# Reading a minibinder interface, edit by edit

The target is a cupin type-2 domain-containing protein from Bacillus, possibly just one domain of it.

Target sequence: MELMIANIPGNGGEMLFHKHRNEQIGICISGGYDMTIEGFTEKMEFGTTYFCDPKEDHGAINPKPEASKSINLFFPPRYNRLKPKAPKVKK

Starting binder: HSNPSFFRALIDKLEEIRKIYSRSKEKIQPYSEEIFNFILDTVKEFIKAAEKDPNVSDAEVQELKDALELMESN

The two are predicted to dock like this:
């Protein structure tokens, strides 16, 4: 299992759409952002969670002025490079 | 920096969480105490492991601690 803390800058900062074989659980812990999974968009706020099944397309955009922070867990880890504990901040 | 009993418990808990999302038919859900506490406990275990790992910087450990504080302060 891999844990990643993601920061999405304010004023239109985004996490580009991507997909992977890993399952992913995420939670918003600061600020807020718009999360899209397989074409369905909802607003993330403190405590809002999401679950991405394998190969589901997902991305985010933060229209708010303040940055947003989330915690993301990957199963199995995204460890597809030589960095043993270097989780990706953005996809 | 692995904890075998913790990871075994995480695998079991992950199966429970999959059931929650399967039942809801929604990929994005409002606050759930069960999922929140799972992630909170996971962060705590990652901090413990990170503090003992010479390959994890003090800044990375502090980032995890800051995330934990955000979760607990709201």
């Amino acid at each position: 299992m891999e844990l990643m803390i993601a920061n999405i800058p304010g004023n239109g900062g985004e996490m580009l759409f991507h997909k992977h074989r890993n399952e992913q659980i995420g939670i918003c812990i600061s600020g807020g952002y718009d999360m899209t999974i397989e074409g369905f968009t909802e607003k993330m706020e403190f405590g809002t969670t999401y679950f991405c099944d394998p190969k589901e397309d997902h991305g985010a955009i933060n229209p708010k002025p303040e940055a947003s922070k989330s915690i993301n867990l990957f199963f199995p880890p995204r460890y597809n490079r030589l960095k043993p504990k270097a989780p990706k901040v953005k996809k | 920096h692995s904890n075998p009993s913790f990871f075994r418990a995480l695998i079991d808990k992950l199966e429970e969480i999959r059931k929650i999302y399967s039942r809801s038919k929604e990929k994005i859900q409002p606050y759930s105490e069960e999922i929140f506490n799972f992630i909170l406990d996971t962060v705590k275990e990652f901090i413990k492991a990170a503090e003992k790992d010479p390959n994890v910087s003090d800044a990375e450990v502090q980032e995890l601690k800051d995330a934990l504080e955000l979760m607990e302060s709201n």

Every structure and outcome here is a model's prediction, and none has been checked by experiment.

## Helix 2 and the binder's loops

In the first round, is any binding penalty predicted from S2P with I35P? Binder S2, near the N-terminus, has no lasting target contact, while I35, in helix 2, rests on target T49.

None; the pair is a predicted bonus and becomes the current lead. P2 stays clear of the target and P35 still meets T49. Binder F38 trades target L73 for I25, and binder I39 adds target I25 and G26. Proline restricts the backbone and may settle the helix differently, though neither edit can be credited alone.

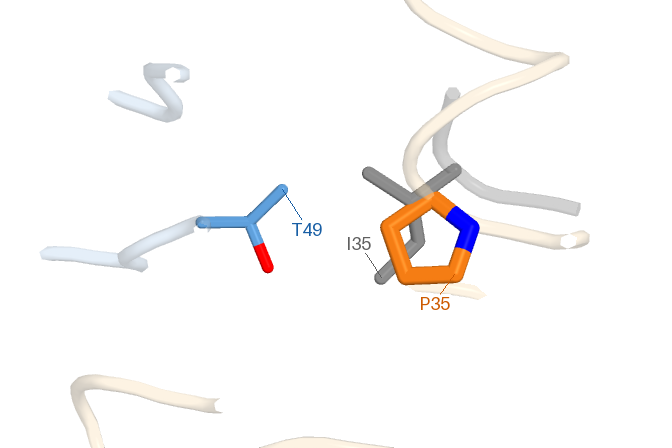
I35P beside target T49, with the old side chain in gray, the new one in orange and target residues in blue. The close-ups each come from a single predicted structure, whose polar contacts are dashed; the text follows the consensus of the predictions, so the two can differ.

If Q29E and F46N were made, would you expect a stronger or weaker binder? Binder Q29, in the central loop between helices 1 and 2, forms a backbone hydrogen bond with target T49. Binder F46, in helix 2, covers target M1 and L3.

Weaker, by prediction. E29 keeps the backbone bond, but N46 reaches only L3. A small amide is probably a poor cover for this hydrophobic patch, and the new charge may also contribute.

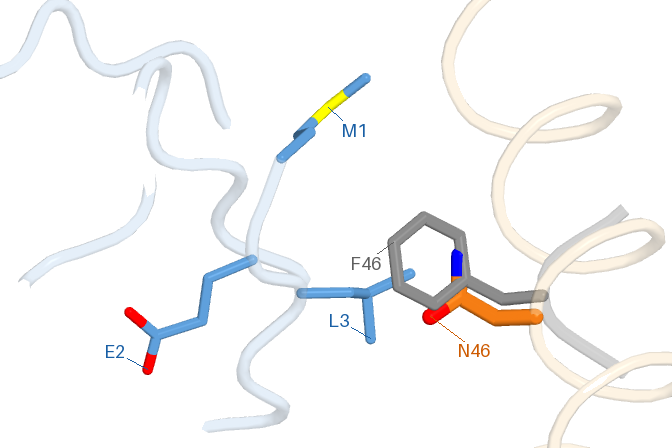
F46N with target M1, E2 and L3.

Relative to the current lead, would L10F with I39S be expected to raise or lower binding? Binder L10, in the loop before helix 1, touches target M1. Binder I39, in helix 2, sits against target I25, G26, I27 and I71.

Lower it sharply, most likely. No reliable bound arrangement emerges, so the new contacts are unknown. Serine would plausibly leave a polar gap in a greasy surface, but the bulkier F10 could share the blame.

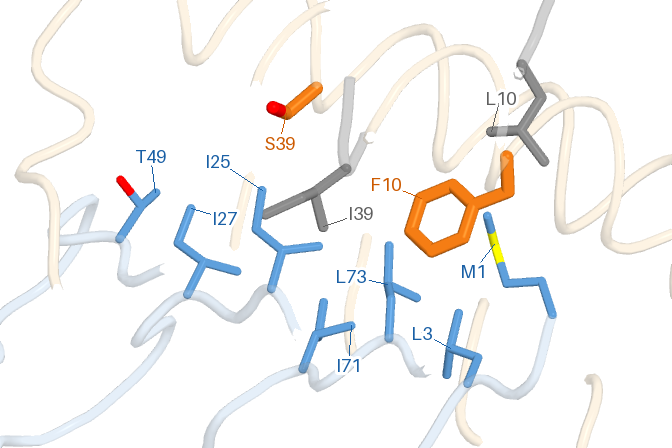
I39S and L10F laid onto the current lead's pose, with target residues including M1, I25, I27 and I71.

State whether Q29D, at the binder residue whose backbone pairs with target T49, is predicted to be favourable or unfavourable for binding.

Unfavourable in the model. The backbone bond survives, although binder Y31 loses target G47. Both acidic replacements at position 29 appear in weaker designs, so negative charge may be unwelcome here, perhaps because target E45 lies near this loop.

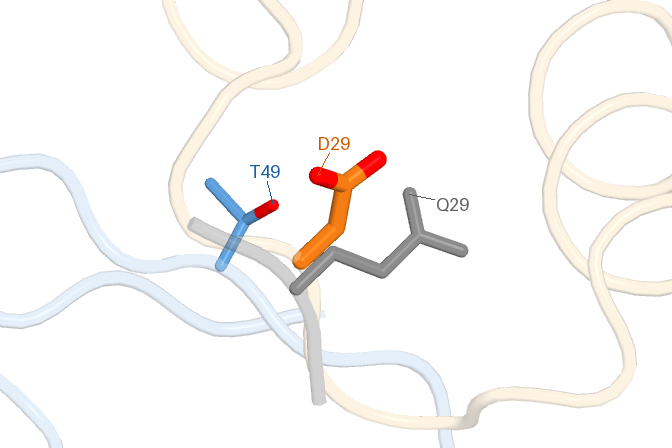
Q29D beside target T49.

## Helices 2 and 3 and the central loop

Is any binding penalty expected from L64I? Binder L64, in helix 3, leans on target L3.

None is predicted, and no bonus either, so leucine stays. I64 touches both L3 and I5 of the target, while binder R18 and I39 lose their packing on target E23 and I71, respectively. The gain and losses may cancel.

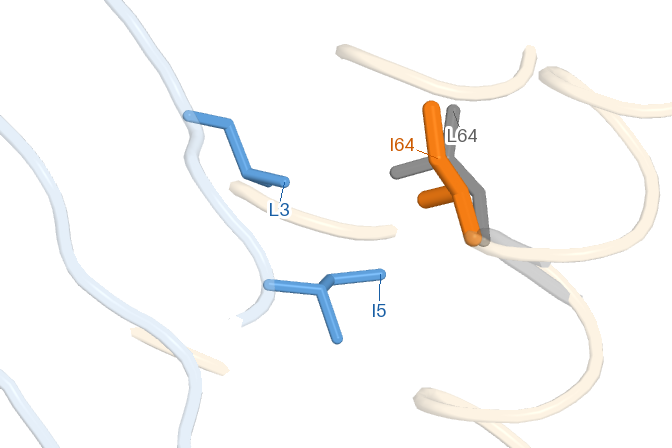
L64I with target L3 and I5.

If Y31T were made, would you expect a stronger or weaker binder? Binder Y31, in the central loop, lies against target G47.

The prediction is weaker. T31 holds no steady contact with the target. Glycine leaves its backbone exposed for a broad ring to cover, and threonine is probably too short to do so.

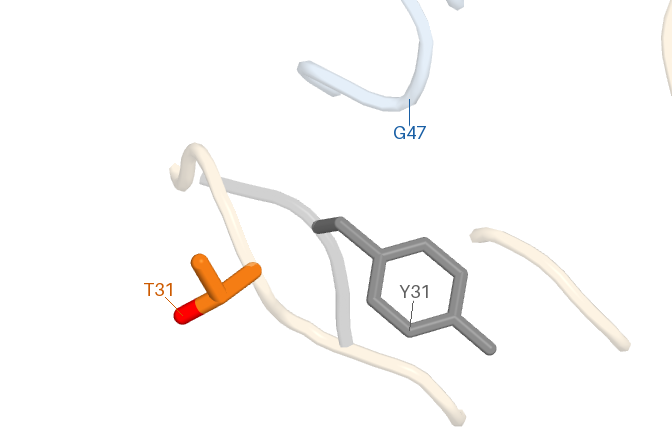
Y31T beside target G47.

Would F38L with I39L be expected to raise or lower binding against the current lead? In helix 2, binder F38 touches target I25, and I39 spans target I25, G26, I27 and I71.

Neither; binding would likely be unchanged, and the pair is set aside. L38 loses touch with the target and L39 keeps only I27, but binder L14 and I17 pick up target M1 and I25, respectively. Helix 1 may compensate while the replacements keep the surface hydrophobic.

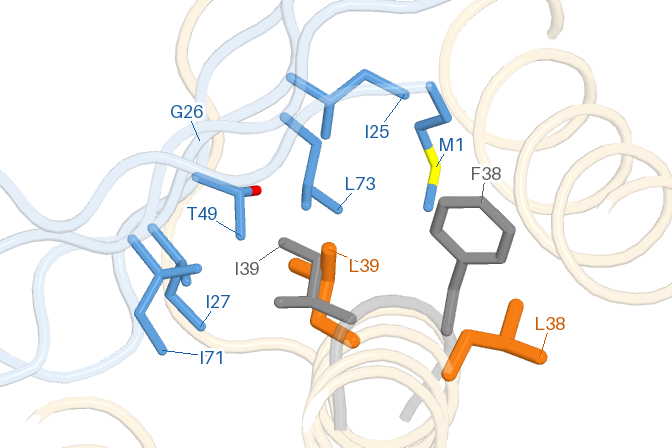
F38L and I39L with target residues including I25, G26, I27 and I71.

State whether F36R looks favourable or unfavourable for predicted binding. Binder F36, in helix 2, nestles against target I27 and F46.

It looks unfavourable. R36 retains I27 but loses target F46. Arginine's hydrocarbon stem can do some packing, but its charged tip is probably a poor substitute for a ring among nonpolar neighbours.

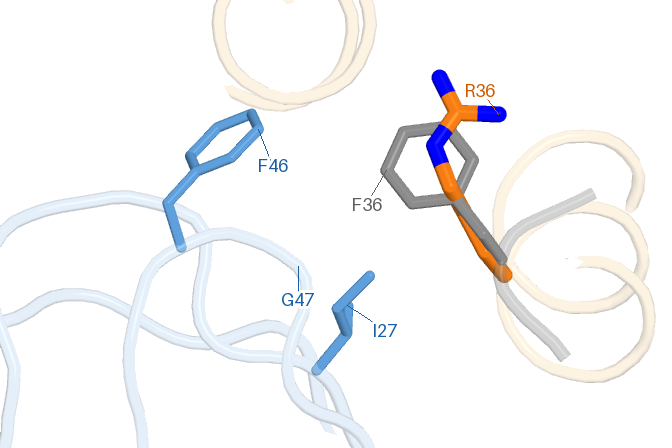
F36R with target I27, F46 and G47.

## The loops and their neighbours

Does the model predict any binding penalty from P30R? Binder P30, in the central loop, only grazes target G47 and T48.

None; it is a predicted bonus, and this design becomes the current lead. R30 forms a salt bridge with target E45, and the binder shifts. Its N-terminal segment engages as a strand, with P4 on target M4 and A6, and S5 pairing backbones with target I5. Binder L10 and R18 give up packing contacts. The benefit may come from the charge pair, the freedom gained by removing proline, or the new strand contacts.

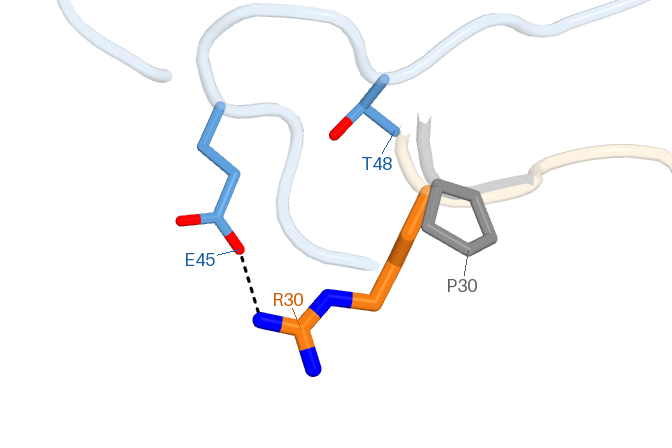
P30R with target E45 and T48.

If I17L and R30P were made, would you expect a stronger or weaker binder? Binder I17, in helix 1, touches target F75, and R30 pairs with target E45.

Weaker, according to the model. L17 just brushes target I25, and P30 cannot form the salt bridge. The pose shifts, and the strand contacts of binder P4 and S5 disappear. Undoing the previous round could explain the drop, leaving leucine's own effect uncertain.

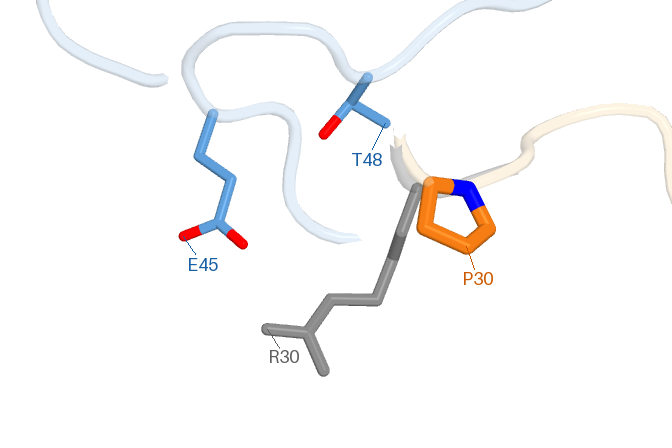
R30P with target E45 and T48.

Relative to the current lead, would K27E be expected to raise or lower binding? Binder K27, in the central loop, forms salt bridges with target D53 and E56, packs against target I37, F51 and E56, and shares a backbone hydrogen bond with F51.

Lower it greatly, most likely. E27 keeps the backbone bond but loses the packing and places a negative charge beside both acids. Attraction presumably turns into repulsion.

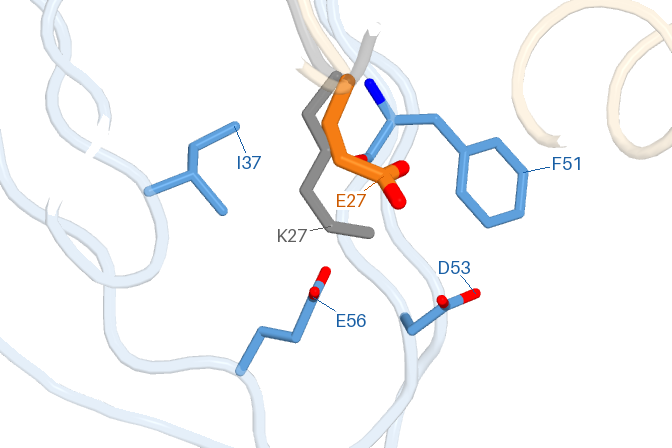
K27E with target I37, F51, D53 and E56.

State whether V56E is predicted to be favourable or unfavourable for binding. Binder V56 lies in the loop between helices 2 and 3, with no regular target contact.

The model finds it unfavourable. The new glutamate also stays away from the target, yet binder P4 and S5 lose their strand contacts while R18 and Y21 gain others. Local contacts do not explain this, and an effect on the binder's own fold is only a guess.

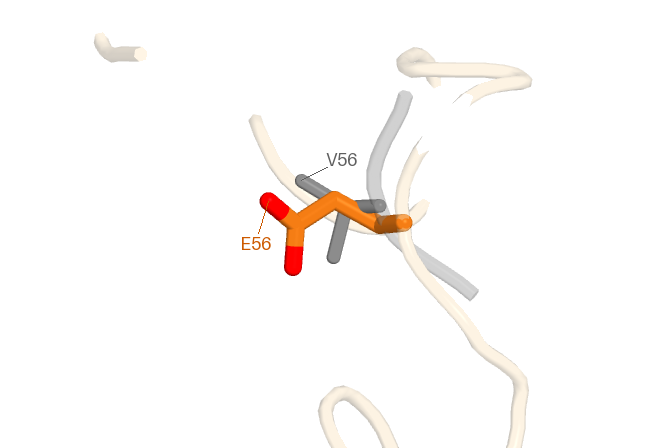
V56E, with no target residue close enough to be drawn.

## The N-terminal strand through helix 2

Is any binding penalty predicted from F6W with I39T? Binder F6, in the N-terminal strand, touches target M4 and L82, and I39 now rests on target I27.

Yes, a large predicted penalty, and the model cannot place the binder with confidence. Both polar replacements at position 39 accompany severe drops, whereas leucine is tolerated, suggesting a need for a hydrophobic side chain. Each comes with a second edit, however, and W6 could itself crowd the strand.

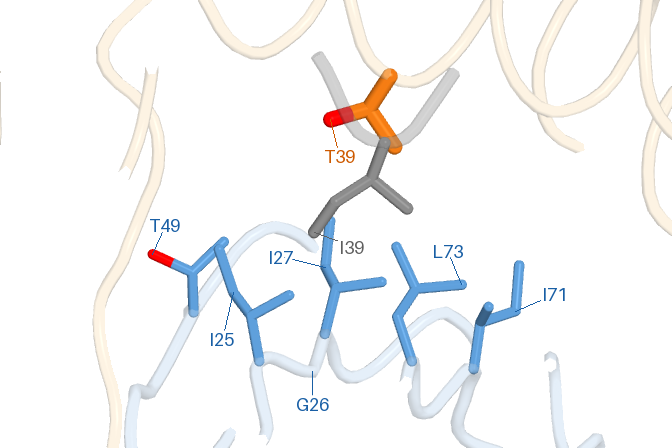
I39T laid onto the current lead's pose, with target residues including I25, I27 and I71.

If V43I and E51P were made, would you expect a stronger or weaker binder? Both sit in helix 2, where binder V43 meets target I71 and E51 has no stable target contact.

The computed answer is weaker. I43 still meets I71 and P51 makes no contact, but the strand contacts of binder P4 and S5 are lost. Proline late in a helix may distort it, or the larger isoleucine may nudge the interface.

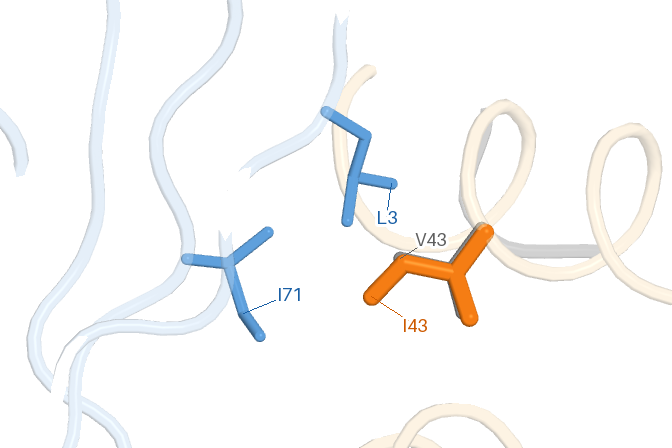
V43I with target L3 and I71.

Would P4M with Y21K be expected to raise or lower binding against the current lead? Binder P4, in the strand, touches target M4 and A6. Binder Y21, in helix 1, packs on target I25 and F51 and hydrogen-bonds to the backbone of target Q24.

Raise it, most likely, and the pair joins the current lead. The new methionine keeps proline's partners and adds target M15, while binder N3 gains a backbone bond with target N7. K21 retains F51 and forms salt bridges with target E23 and D53. Methionine probably suits a strand better than proline, and lysine complements the acids, but their shares cannot be separated.

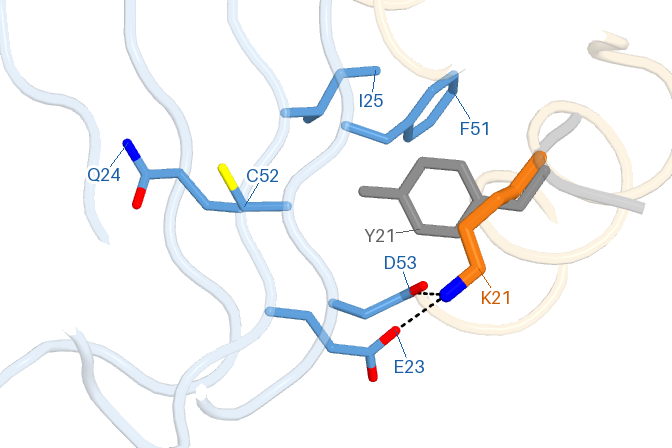
Y21K with target residues including E23, F51 and D53.

State whether E26R is predicted to be favourable or unfavourable for binding. Binder E26, in the central loop, makes no persistent target contact.

Neither; it looks neutral in the model and is not kept. R26 does form a salt bridge with target E42, but an exposed charge pair may gain little over interacting with water.

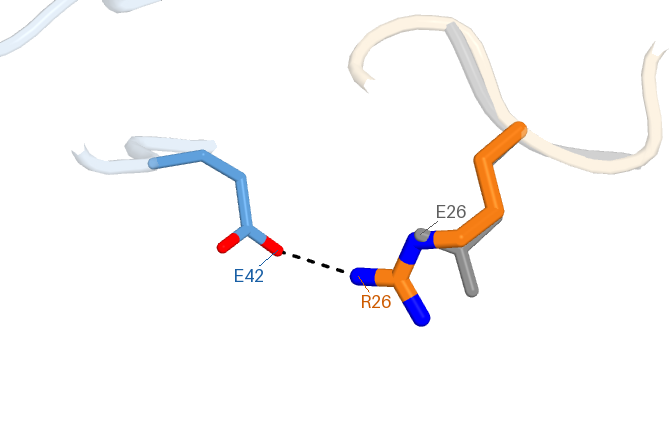
E26R beside target E42.

Is any binding penalty expected from I17M with K52Q? Binder I17 touches target F75, while K52, in helix 2, has no steady partner on the target.

None; the model predicts a bonus, and both edits enter the current lead. M17 reaches target E23, I25 and F51 as well as F75, and binder F38 also gains target F75. Q52 remains out of contact. Methionine's long, flexible chain plausibly fills this hollow better, although it is not tried alone.

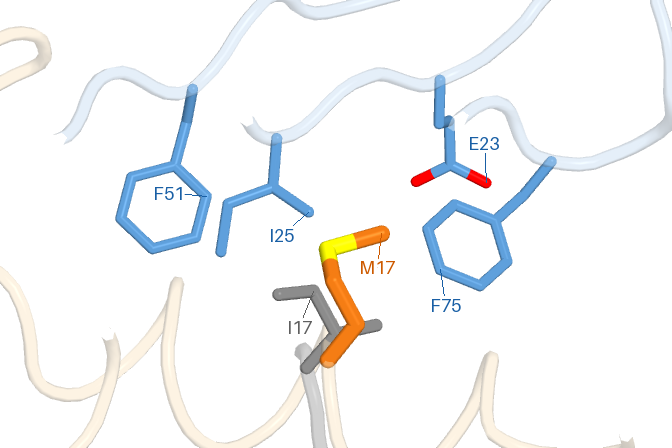
I17M with target E23, I25, F51 and F75.

If K21Y and R30P were made, would you expect a stronger or weaker binder? Binder K21 bridges target E23 and D53 and touches target F51, while R30 pairs with target E45.

Much weaker, by prediction. Y21 hydrogen-bonds to target T49 and packs on target Y50 and F51, but P30 only skims the surface. The salt bridges from both positions vanish, the pose shifts, and binder P2, N3 and M4 lose target contacts. The lost charge pairs and loosened strand probably both matter.

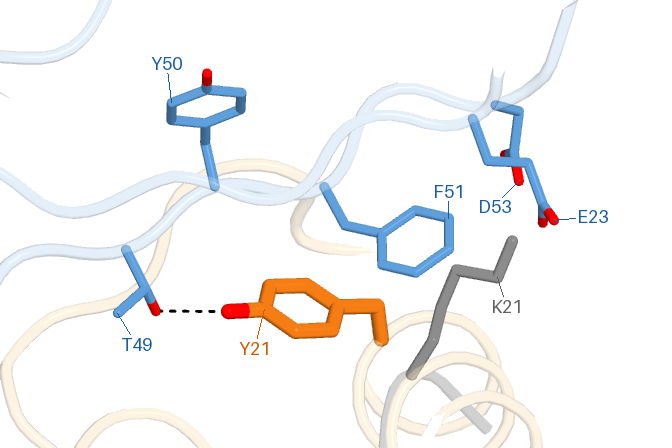
K21Y with target E23, T49, Y50, F51 and D53.

## What this target wants from a binder

The best design overall carries S2P, P4M, I17M, Y21K, P30R, I35P and K52Q. It is predicted to bind far better than the starting design, with a confidently modelled interface.

Final binder: HPNMSFFRALIDKLEEMRKIKSRSKEKIQRYSEEPFNFILDTVKEFIKAAEQDPNVSDAEVQELKDALELMESN

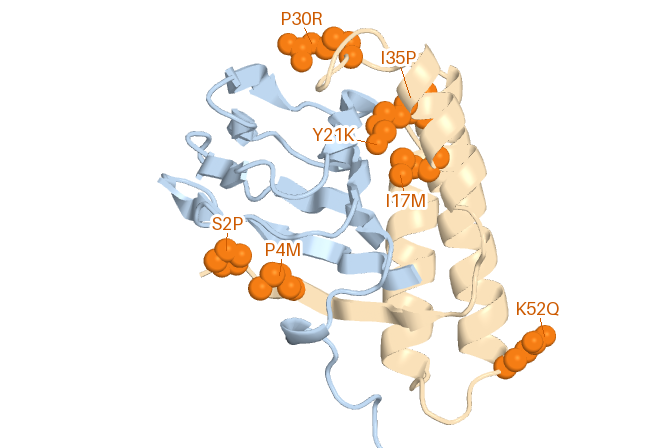
The whole final complex, with the target in pale blue, the binder in pale orange and side chains that differ from the start as orange spheres.

The predictions favour a hydrophobic centre. Binder F36 and I39 cover the surface around target I27, binder F46 covers target M1 and L3, and binder M17 fits among target I25, F51 and F75. Position 31 appears to need a large side chain over target G47, while position 64 accepts leucine or isoleucine.

Around that centre, they favour positive charges facing target acids: binder K27 with D53 and E56, binder R30 with E45, and binder K21 with E23 and D53. The evidence is clearest for positions 27 and 30, which are tested singly, and the neutral E26R shows that a salt bridge need not help. The higher-ranked designs also pair the binder's N-terminal strand with the target's, with methionine at binder position 4 in the best of them.

The predictions argue against acids at binder positions 27, 29 and 56, arginine at 36, threonine at 31 and proline at 30. Small polar residues at 39 or 46 and proline at 51 also look risky, though they are seen only alongside other edits.